User: I have two sequences to work from. The target is a BRCT domain-containing protein from Candidatus Nealsonbacteria bacterium, possibly one domain of a longer chain: MIRNLKKLGLRFKSERQIPKRTFLKGKTFVFTGELAFITRQEAETKVRKLGGHPSSSVSKRTDFVIAGKNPGSKYKKAQKLGVKIISEQEFLNMISKESTGLMPISK
The binder is a nanobody, numbered straight along its chain: QVQLVESGGGLVQAGGSLRLSCAASGITVGLLAAAWYRQDPGKQRALVARIKPDGSTRYDDSVKGRFTISRDNAKNTVHLQMNSLKPEDTAVYYCNAFFKARFRFYWGQGTQVTVSS

The two are predicted to dock like this:
Amino acid sequence: MIRNLKKLGLRFKSERQIPKRTFLKGKTFVFTGELAFITRQEAETKVRKLGGHPSSSVSKRTDFVIAGKNPGSKYKKAQKLGVKIISEQEFLNMISKESTGLMPISK
Amino acid sequence: QVQLVESGGGLVQAGGSLRLSCAASGITVGLLAAAWYRQDPGKQRALVARIKPDGSTRYDDSVKGRFTISRDNAKNTVHLQMNSLKPEDTAVYYCNAFFKARFRFYWGQGTQVTVSS
Repeated sequence: MIRNLKKLGLRFKSERQIPKRTFLKGKTFVFTGELAFITRQEAETKVRKLGGHPSSSVSKRTDFVIAGKNPGSKYKKAQKLGVKIISEQEFLNMISKESTGLMPISK
Repeated sequence: QVQLVESGGGLVQAGGSLRLSCAASGITVGLLAAAWYRQDPGKQRALVARIKPDGSTRYDDSVKGRFTISRDNAKNTVHLQMNSLKPEDTAVYYCNAFFKARFRFYWGQGTQVTVSS
């Protein structure tokens, strides 16, 4: 059995070179309402994989509230606190595979 | 490569019906969460209807009971049946698809729907 540890290491480093893993570092996300394309759990898992923090409550330190259909009290709290509210589509565009390589955060 | 091509838009009188079609190539529509969005001039695109691979559907409240999204796996198409059309339904309608396994969106070019009063 030939051990190509350098080739496997280079391949692993290339495959593990994911500059997008910290794309959301330092950002806090709150989800409210029903999502159309993915589950809330899937969305929160993706946020964590990109270095962000999903939270169950809205505060002035929340960076984004993601509002689905029929959002509840978290939506109203975000409005009162002036926290940025975005749609599921805007969230998914932000973190889609095509956009995560560019580090774009559009206003 | 994946492509989505819309058809079936046009001019229709209020109270009338239209059927929009979205032909997919390069991917099987059964793998997609397919959707229709519409865009008023100067506004962002808004979700109208969505159908998941499991067949579950969701509608914007303003179109519930009037619009029906469906998928034809044999023809690899997605449709929007639009009944009881109102002038406020006038917009460019876009086919959209989300491939969850690759976390990727695809968009069509849009088709104009105009509802005259």
Where do they meet?

Expert: The site combines target loop residues Glu34 to Ile38, Lys69 and Asn70 with helix residues Glu42, Lys46, Gln89, Leu92, Asn93, Ile95 and Ser96. Phe37, Ile38, Leu92 and Ile95 offer greasy surface, while Glu42, Lys46 and Lys69 add charge around it. On the nanobody, CDR1 residues Ala33 and Ala35 rest against Phe37. In CDR2, Arg50 also meets Phe37, and Arg58 reaches Glu34, Ala36 and Lys69. Framework residue Asp61 forms a salt bridge with Lys69. CDR3 supplies Phe98, Lys100, Phe103, Arg104 and Phe105. Everything here, shapes and binding changes alike, is judged from computed models of the interface; nothing has been measured at the bench.

User: Start in CDR1. What does p.Ala34Met do to the starting sequence?

Expert: This replacement is expected to help, so it enters the parent sequence. Neither Ala34 nor Met34 has a steady contact with the target, so any benefit must be indirect. Elsewhere, the binder's Leu47 now packs against Phe37, and Arg102 gains a backbone hydrogen bond with Lys97 and a salt bridge with Glu98. Perhaps the larger side chain subtly resettles the binder, but the contacts don't prove that.

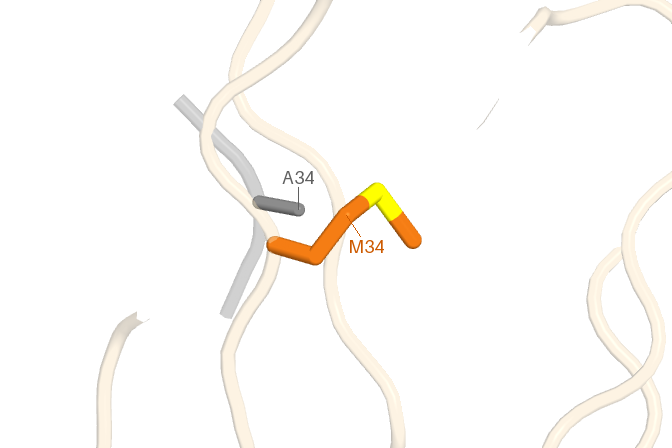
Close-up of p.Ala34Met, old side chain gray and new one orange; target residues are drawn in blue when near, but none is close enough here. In every panel, a dashed line is a polar contact in that particular model; the text follows the consensus of the predictions, so the two can differ.

User: Next door is Ala33, which does touch the target. What about p.Ala33Ile?

Expert: It is expected to make little difference, and the parent sequence stays as it is. Ala33 packs against Phe37, and so does Ile33. Meanwhile Arg50 loses its packing on Phe37 and Arg102 loses its salt bridge with Glu98. A plausible reading is that a greasy side chain of either size suits Phe37, with nothing gained overall.

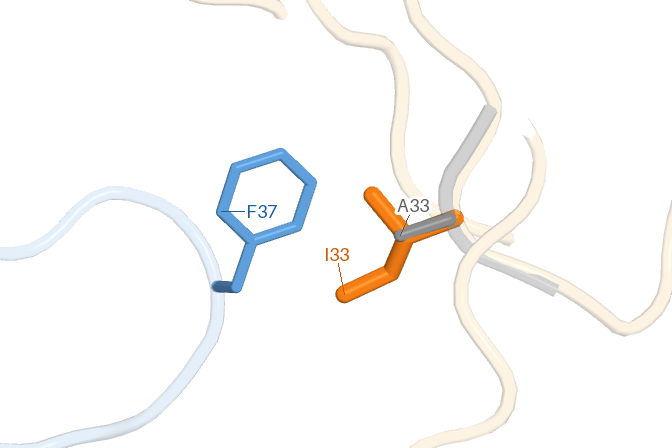
Close-up of p.Ala33Ile beside target residue Phe37.

User: Now CDR3, with three replacements at once: p.Phe98Met + p.Ala101Gln + p.Phe103Leu?

Expert: That candidate is expected to hurt badly, and it is set aside. In the parent sequence, Phe98 packs against Phe37, Ile38 and Leu92, Phe103 covers Lys46, Leu92 and Ile95, and Ala101 only grazes Lys97. With all three changed, the model can't place the binder convincingly, so there are no new contacts to interpret. Losing aromatic surface might contribute, but the blame can't be assigned to any one replacement.

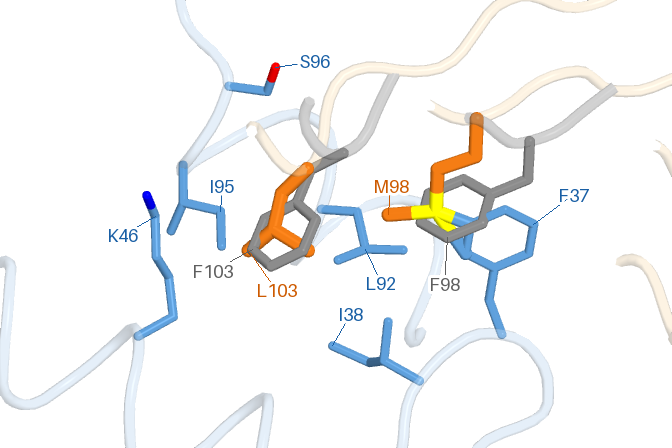
Close-up of p.Phe98Met and p.Phe103Leu near target residues Phe37, Ile38, Lys46, Leu92, Ile95 and Ser96.

User: Back to CDR1, then. What does p.Gly30Ser do?

Expert: Almost nothing is expected to change, so the parent sequence is kept. Residue 30 has no steady target contact as glycine or as serine. Arg102 does lose its backbone hydrogen bond with Lys97 and its salt bridge with Glu98, which suggests that the prediction doesn't lean heavily on either.

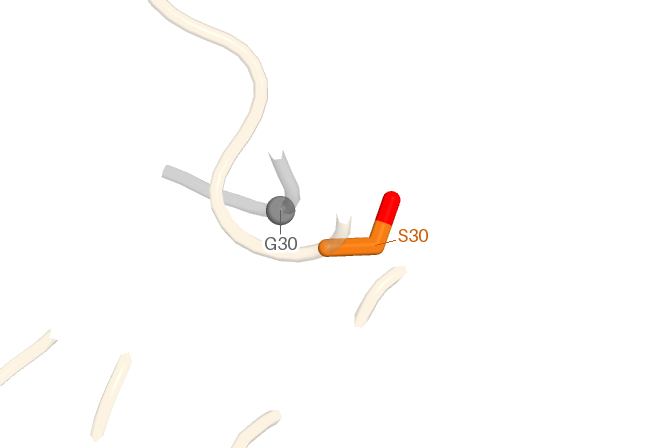
Close-up of p.Gly30Ser, with no target residue near enough to be drawn.

User: Ala35 also rests on Phe37. How does p.Ala35Val fare?

Expert: It is expected to hurt badly, and the parent sequence is unchanged. Val35 still packs against Phe37, but Arg50 no longer does, and Arg102 loses its contacts with Lys97 and Glu98. Similar losses cost little in the Ile33 and Ser30 candidates, so they don't explain so large a drop. The added bulk may simply fit poorly at this position.

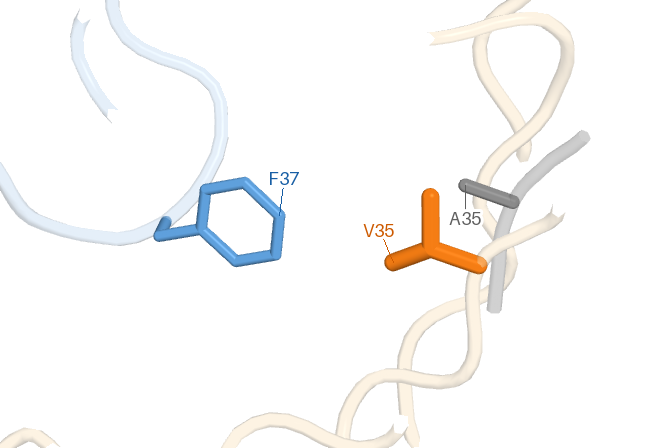
Close-up of p.Ala35Val beside target residue Phe37.

User: Let's move to CDR2. Arg58 sits near a target lysine, so what does p.Arg58Met do?

Expert: The replacement is expected to help, and Met58 joins Met34 in the parent sequence. The arginine side chain hydrogen-bonds to the backbone of Glu34 and Leu35 and packs against Ala36 and Lys69. Methionine gives up those hydrogen bonds but packs against Glu34, Ala36 and Lys69. Elsewhere, Leu47 loses Phe37 and Arg102 loses its salt bridge with Glu98. The likely gain is that an uncharged side chain keeps the packing without setting a positive charge beside Lys69.

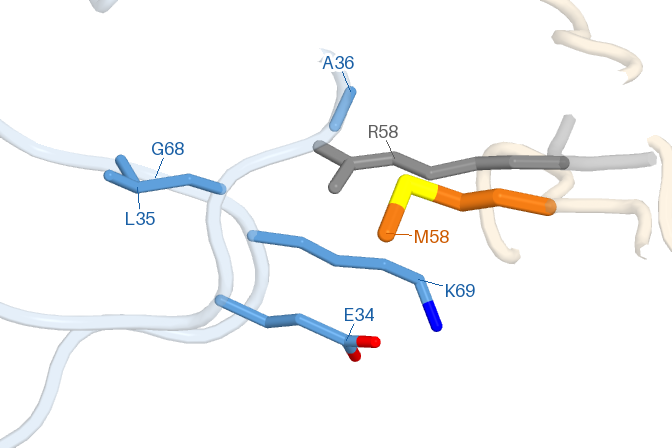
Close-up of p.Arg58Met near target residues Glu34, Leu35, Ala36, Gly68 and Lys69.

User: With that new background, is p.Ala33Ile any different?

Expert: No real change is expected this time either, so Ala33 remains. Both side chains pack against Phe37. Leu47 regains contact with Phe37 while Arg50 loses it, so one contact on that ring seems to be traded for another.

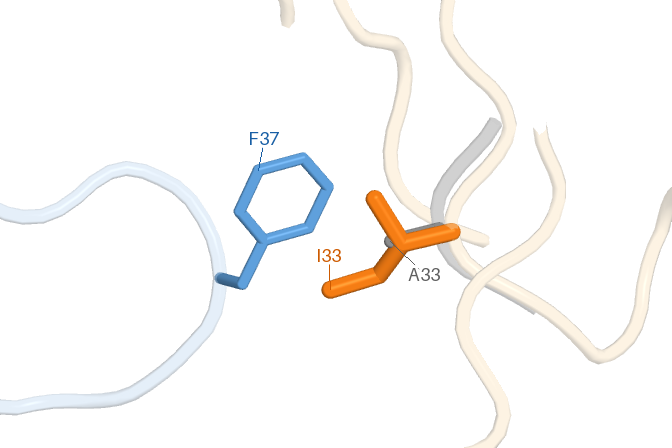
Close-up of p.Ala33Ile in the newer parent sequence, beside target residue Phe37.

User: Arg102 keeps coming up. What happens with p.Arg102Leu?

Expert: The prediction is roughly neutral, and Arg102 is retained. The backbone of Arg102 hydrogen-bonds to Ser96, and the backbone of Leu102 does the same, adding a backbone hydrogen bond with Lys97. Because the listed contact comes from the backbone, the side chain may matter little here.

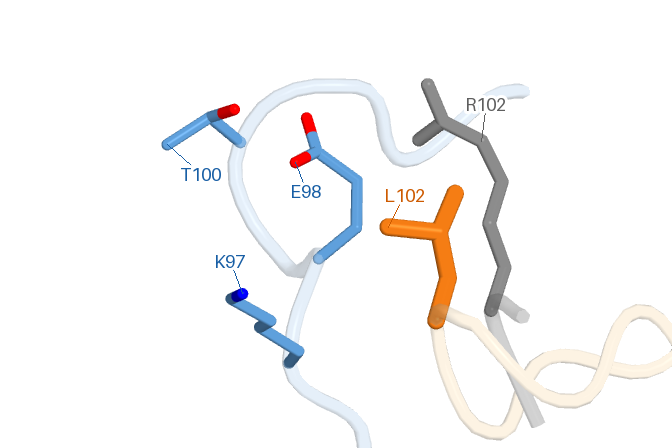
Close-up of p.Arg102Leu near target residues Lys97, Glu98 and Thr100.

User: And p.Phe99Asp, also in CDR3?

Expert: This one is expected to leave binding about where it was, so the parent sequence stands. Neither Phe99 nor Asp99 has a steady target contact. That fits the result: even a change from aromatic to negatively charged has no partner to disturb.

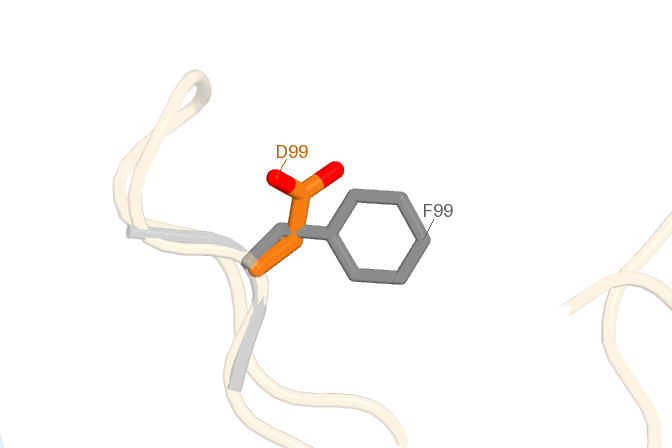
Close-up of p.Phe99Asp, with no target residue close enough to be drawn.

User: Phe105 is in the thick of things. What does a larger aromatic do, as in p.Phe105Trp?

Expert: It is expected to hurt badly, and Phe105 stays. Both side chains pack against Phe37, Gln89 and Leu92, so the list of contacts alone doesn't account for the loss. The binder does shift its position on the target, and tryptophan's extra size may be the cause.

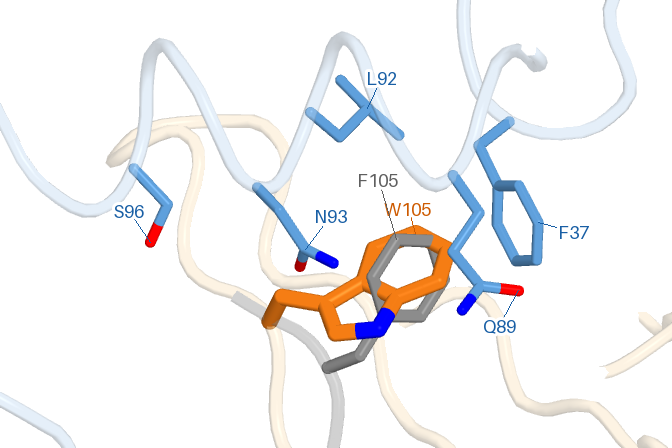
Close-up of p.Phe105Trp near target residues Phe37, Gln89, Leu92, Asn93 and Ser96.

User: Consider one candidate spanning all three loops: p.Ala33Glu + p.Tyr59Leu + p.Arg102Phe?

Expert: The combination is expected to hurt badly, so none of it is carried forward. In the parent sequence, Ala33 packs against Phe37, Tyr59 lightly touches Lys69, and the backbone of Arg102 hydrogen-bonds to Ser96. The changed binder has no trustworthy placement. A charged glutamate facing greasy Phe37 is a reasonable suspect, but the three replacements were not separated.

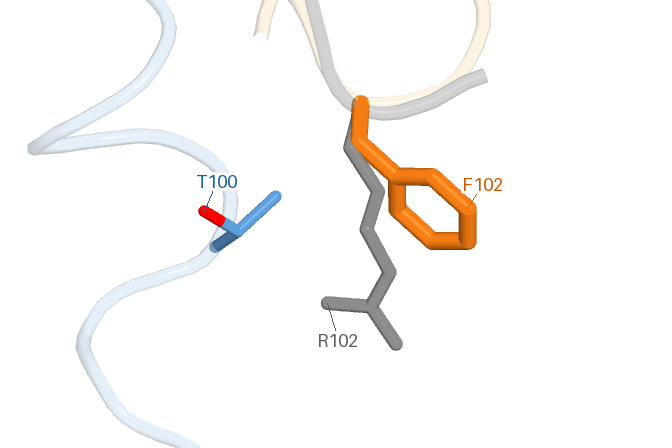
Close-up of p.Arg102Phe, the variant laid onto the earlier design's pose, near target residue Thr100.

User: What about another CDR3 set, p.Phe98Leu + p.Arg102Lys + p.Arg104Ser?

Expert: This candidate is expected to hurt badly, and the parent sequence is kept. Phe98 packs against Phe37, Ile38 and Leu92; Leu98 keeps only Phe37. Lys102 lacks the backbone hydrogen bond to Ser96 that Arg102 makes, and comes only loosely near Ser96 and Ser99. Residue 104 stays at the edge of Ser96 either way. Tyr37 gains a hydrogen bond to Gln89, and Lys100 packs against Glu42, yet neither rescues the prediction. The reduced packing at 98 may matter, though it can't be singled out.

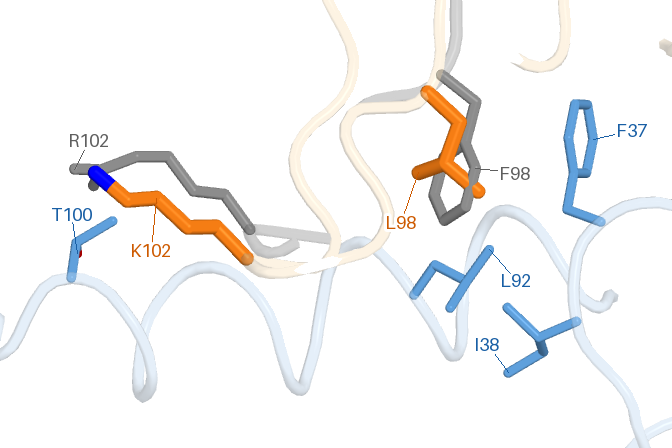
Close-up of p.Phe98Leu and p.Arg102Lys near target residues Phe37, Ile38, Leu92 and Thr100.

User: Suppose charges are moved around with p.Met58Glu + p.Asn96Lys + p.Lys100Phe?

Expert: That is expected to hurt badly, and all three are dropped. Met58 packs against Glu34, Ala36 and Lys69, Asn96 makes slight contact with Phe37, and Lys100 packs against Ile38 while forming a salt bridge with Glu42. The new binder can't be placed with confidence. Phenylalanine cannot replace the salt bridge to Glu42, which may be part of the problem, but the trial doesn't isolate it.

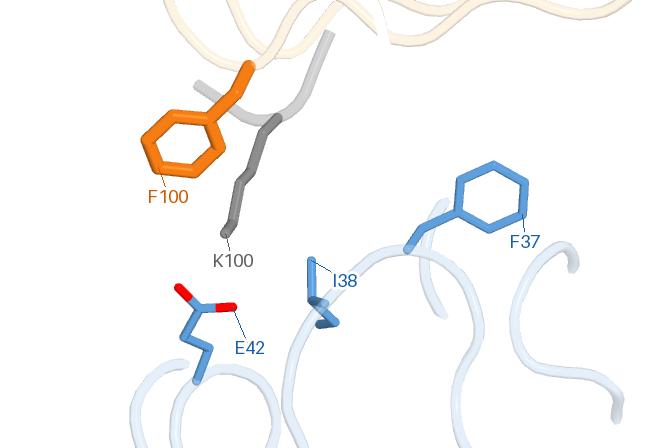
Close-up of p.Lys100Phe, the variant laid onto the earlier design's pose, near target residues Phe37, Ile38 and Glu42.

User: Return to Phe105, this time with something small and polar: p.Phe105Ser?

Expert: Little net effect is expected, so phenylalanine stays in the parent sequence. Ser105 gives up the packing on Phe37, Gln89 and Leu92 but hydrogen-bonds to Gln89. Tyr37 also gains a hydrogen bond to Gln89, Leu47 packs against Phe37, and Phe103 loses Ser96. The new polar contacts may offset the lost aromatic surface.

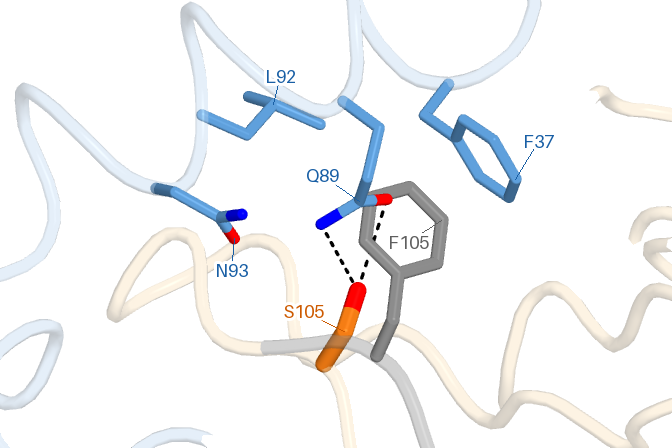
Close-up of p.Phe105Ser near target residues Phe37, Gln89, Leu92 and Asn93.

User: Now Arg104, at the margin of the interface. What does p.Arg104Gln do?

Expert: It is expected to be neutral, leaving the parent sequence alone. Arginine and glutamine both make only a light contact with Ser96. Removing the positive charge seems to cost nothing noticeable, perhaps because so little depends on this side chain.

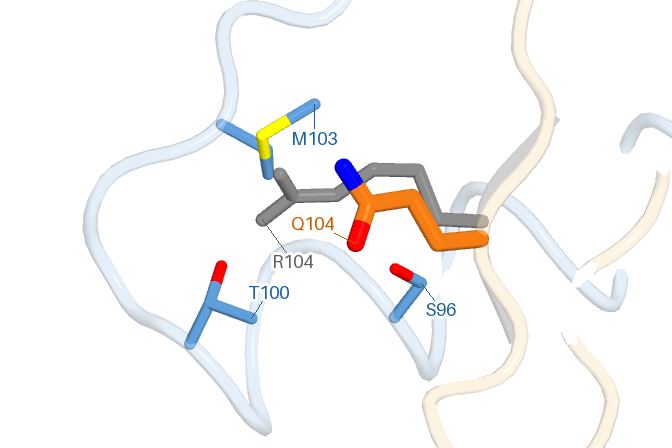
Close-up of p.Arg104Gln near target residues Ser96, Thr100 and Met103.

User: And if the charge is kept, with p.Arg104Lys?

Expert: Again, no meaningful shift is expected, and Arg104 remains. Lys104 loses even the light touch on Ser96. That is consistent with a side chain at the edge, where the exact choice matters little.

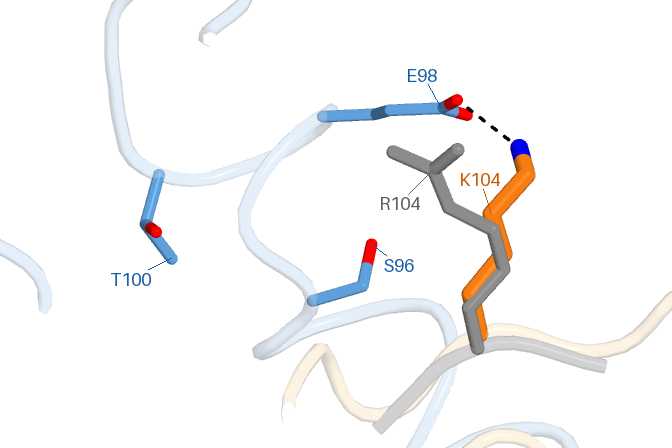
Close-up of p.Arg104Lys near target residues Ser96, Glu98 and Thr100.

User: Next is a mixed candidate: p.Val29Ile + p.Pro53Thr + p.Phe103Leu?

Expert: Together they are expected to help, and all three enter the parent sequence. Residues 29 and 53 have no steady target contact before or after. Phe103 packs against Lys46, Leu92, Ile95 and Ser96, with a backbone hydrogen bond to Ser96. Leu103 keeps Lys46, Ile95 and Ser96 but loses Leu92 and that hydrogen bond. Asp61 gains a hydrogen bond to Asn70. Leucine evidently keeps much of the greasy packing, but the gain belongs to the set, not to any one member.

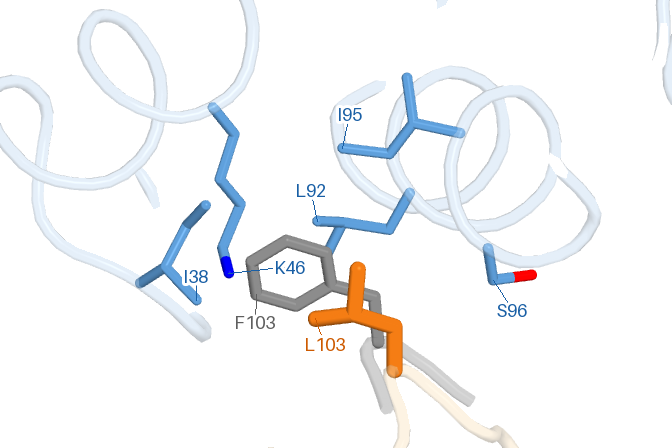
Close-up of p.Phe103Leu near target residues Ile38, Lys46, Leu92, Ile95 and Ser96.

User: From there, what does p.Phe98Thr + p.Leu103Ile + p.Phe105Asp do?

Expert: The trio is expected to hurt badly, so the parent sequence is unchanged. Phe98 packs against Phe37, Ile38 and Leu92; Leu103 against Lys46, Ile95 and Ser96; Phe105 against Phe37, Gln89 and Leu92. After the changes, no placement is reliable. Swapping two aromatics for a small polar residue and a charged one probably weakens the greasy contact, though the individual shares are unknown.

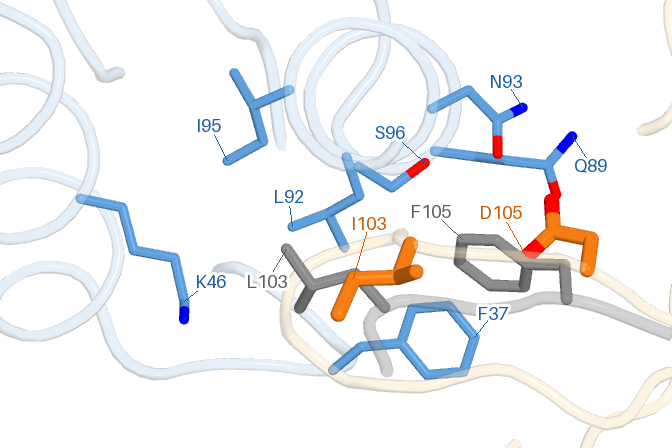
Close-up of p.Leu103Ile and p.Phe105Asp, the variant laid onto the earlier design's pose, near target residues Phe37, Lys46, Gln89, Leu92, Asn93, Ile95 and Ser96.

User: What about keeping residue 105 greasy but not aromatic, with p.Phe105Leu?

Expert: It is expected to hurt badly, and Phe105 is kept. Leu105 packs against Leu92 and Asn93, losing Phe37 and Gln89. Tyr37 picks up packing on Gln89, but Asp61 loses its hydrogen bond to Asn70 and Leu103 loses Ser96. Leucine may fall between two workable options, with neither phenylalanine's aromatic surface nor serine's hydrogen bond to Gln89.

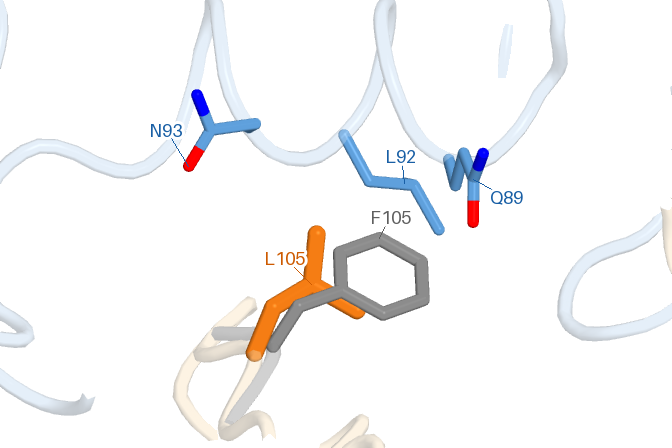
Close-up of p.Phe105Leu, the old binder laid onto the new pose, near target residues Gln89, Leu92 and Asn93.

User: So which sequence comes out best overall?

Expert: The best is the parent sequence as it now stands, carrying p.Val29Ile + p.Ala34Met + p.Pro53Thr + p.Arg58Met + p.Phe103Leu. It is predicted to bind far better than the starting nanobody, with a confidently modelled interface, though whether it really binds is unknown.
Final nanobody: QVQLVESGGGLVQAGGSLRLSCAASGITIGLLAMAWYRQDPGKQRALVARIKTDGSTMYDDSVKGRFTISRDNAKNTVHLQMNSLKPEDTAVYYCNAFFKARLRFYWGQGTQVTVSS

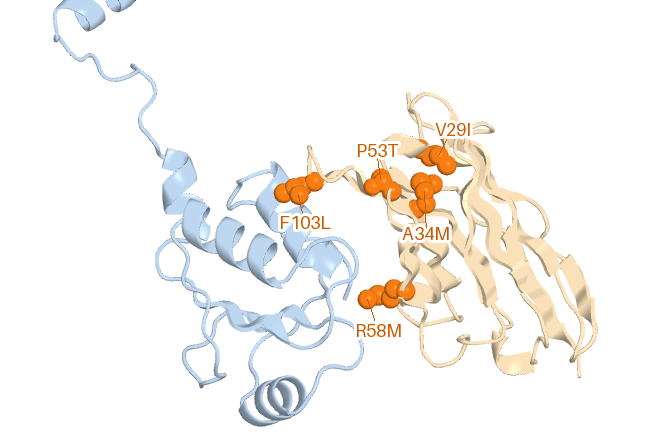
The whole final complex, target pale blue and binder pale orange, with side chains that differ from the start shown as orange spheres.

User: What does this target want from a binder, then?

Expert: The predictions favor a greasy center with well-placed charges around it. Phe37 is the hub, met by Ala33, Ala35, Tyr37, Arg50, Phe98 and Phe105. Position 35 favors small alanine over valine, while 33 accepts alanine or isoleucine; glutamate there appeared only in a failing set. Phenylalanine is the safest choice at 98, since every set that replaced it fared badly, but it was never tested alone. At 105, phenylalanine is favored and serine tolerated, while tryptophan and leucine are best avoided; aspartate failed only in company.

Position 103 wants greasy packing near Lys46 and Ile95. Leucine belongs to the best sequence, but its own contribution remains unproven, as it also appeared in a failing set. At 58, uncharged methionine is preferred to arginine beside Lys69. Lys100 pairs with Glu42 and is worth keeping, although its replacement was tested only in a group. Asp61 pairs with Lys69 and was never varied, so keeping it is a cautious choice.

Around the edge there is more freedom: single replacements at 30, 99, 102 and 104 changed little. Met34 shows that a residue without direct target contact can still improve the prediction. The main things to avoid are extra bulk at 35 or 105, positive charge at 58, and wholesale changes to the CDR3 residues that cover the greasy center.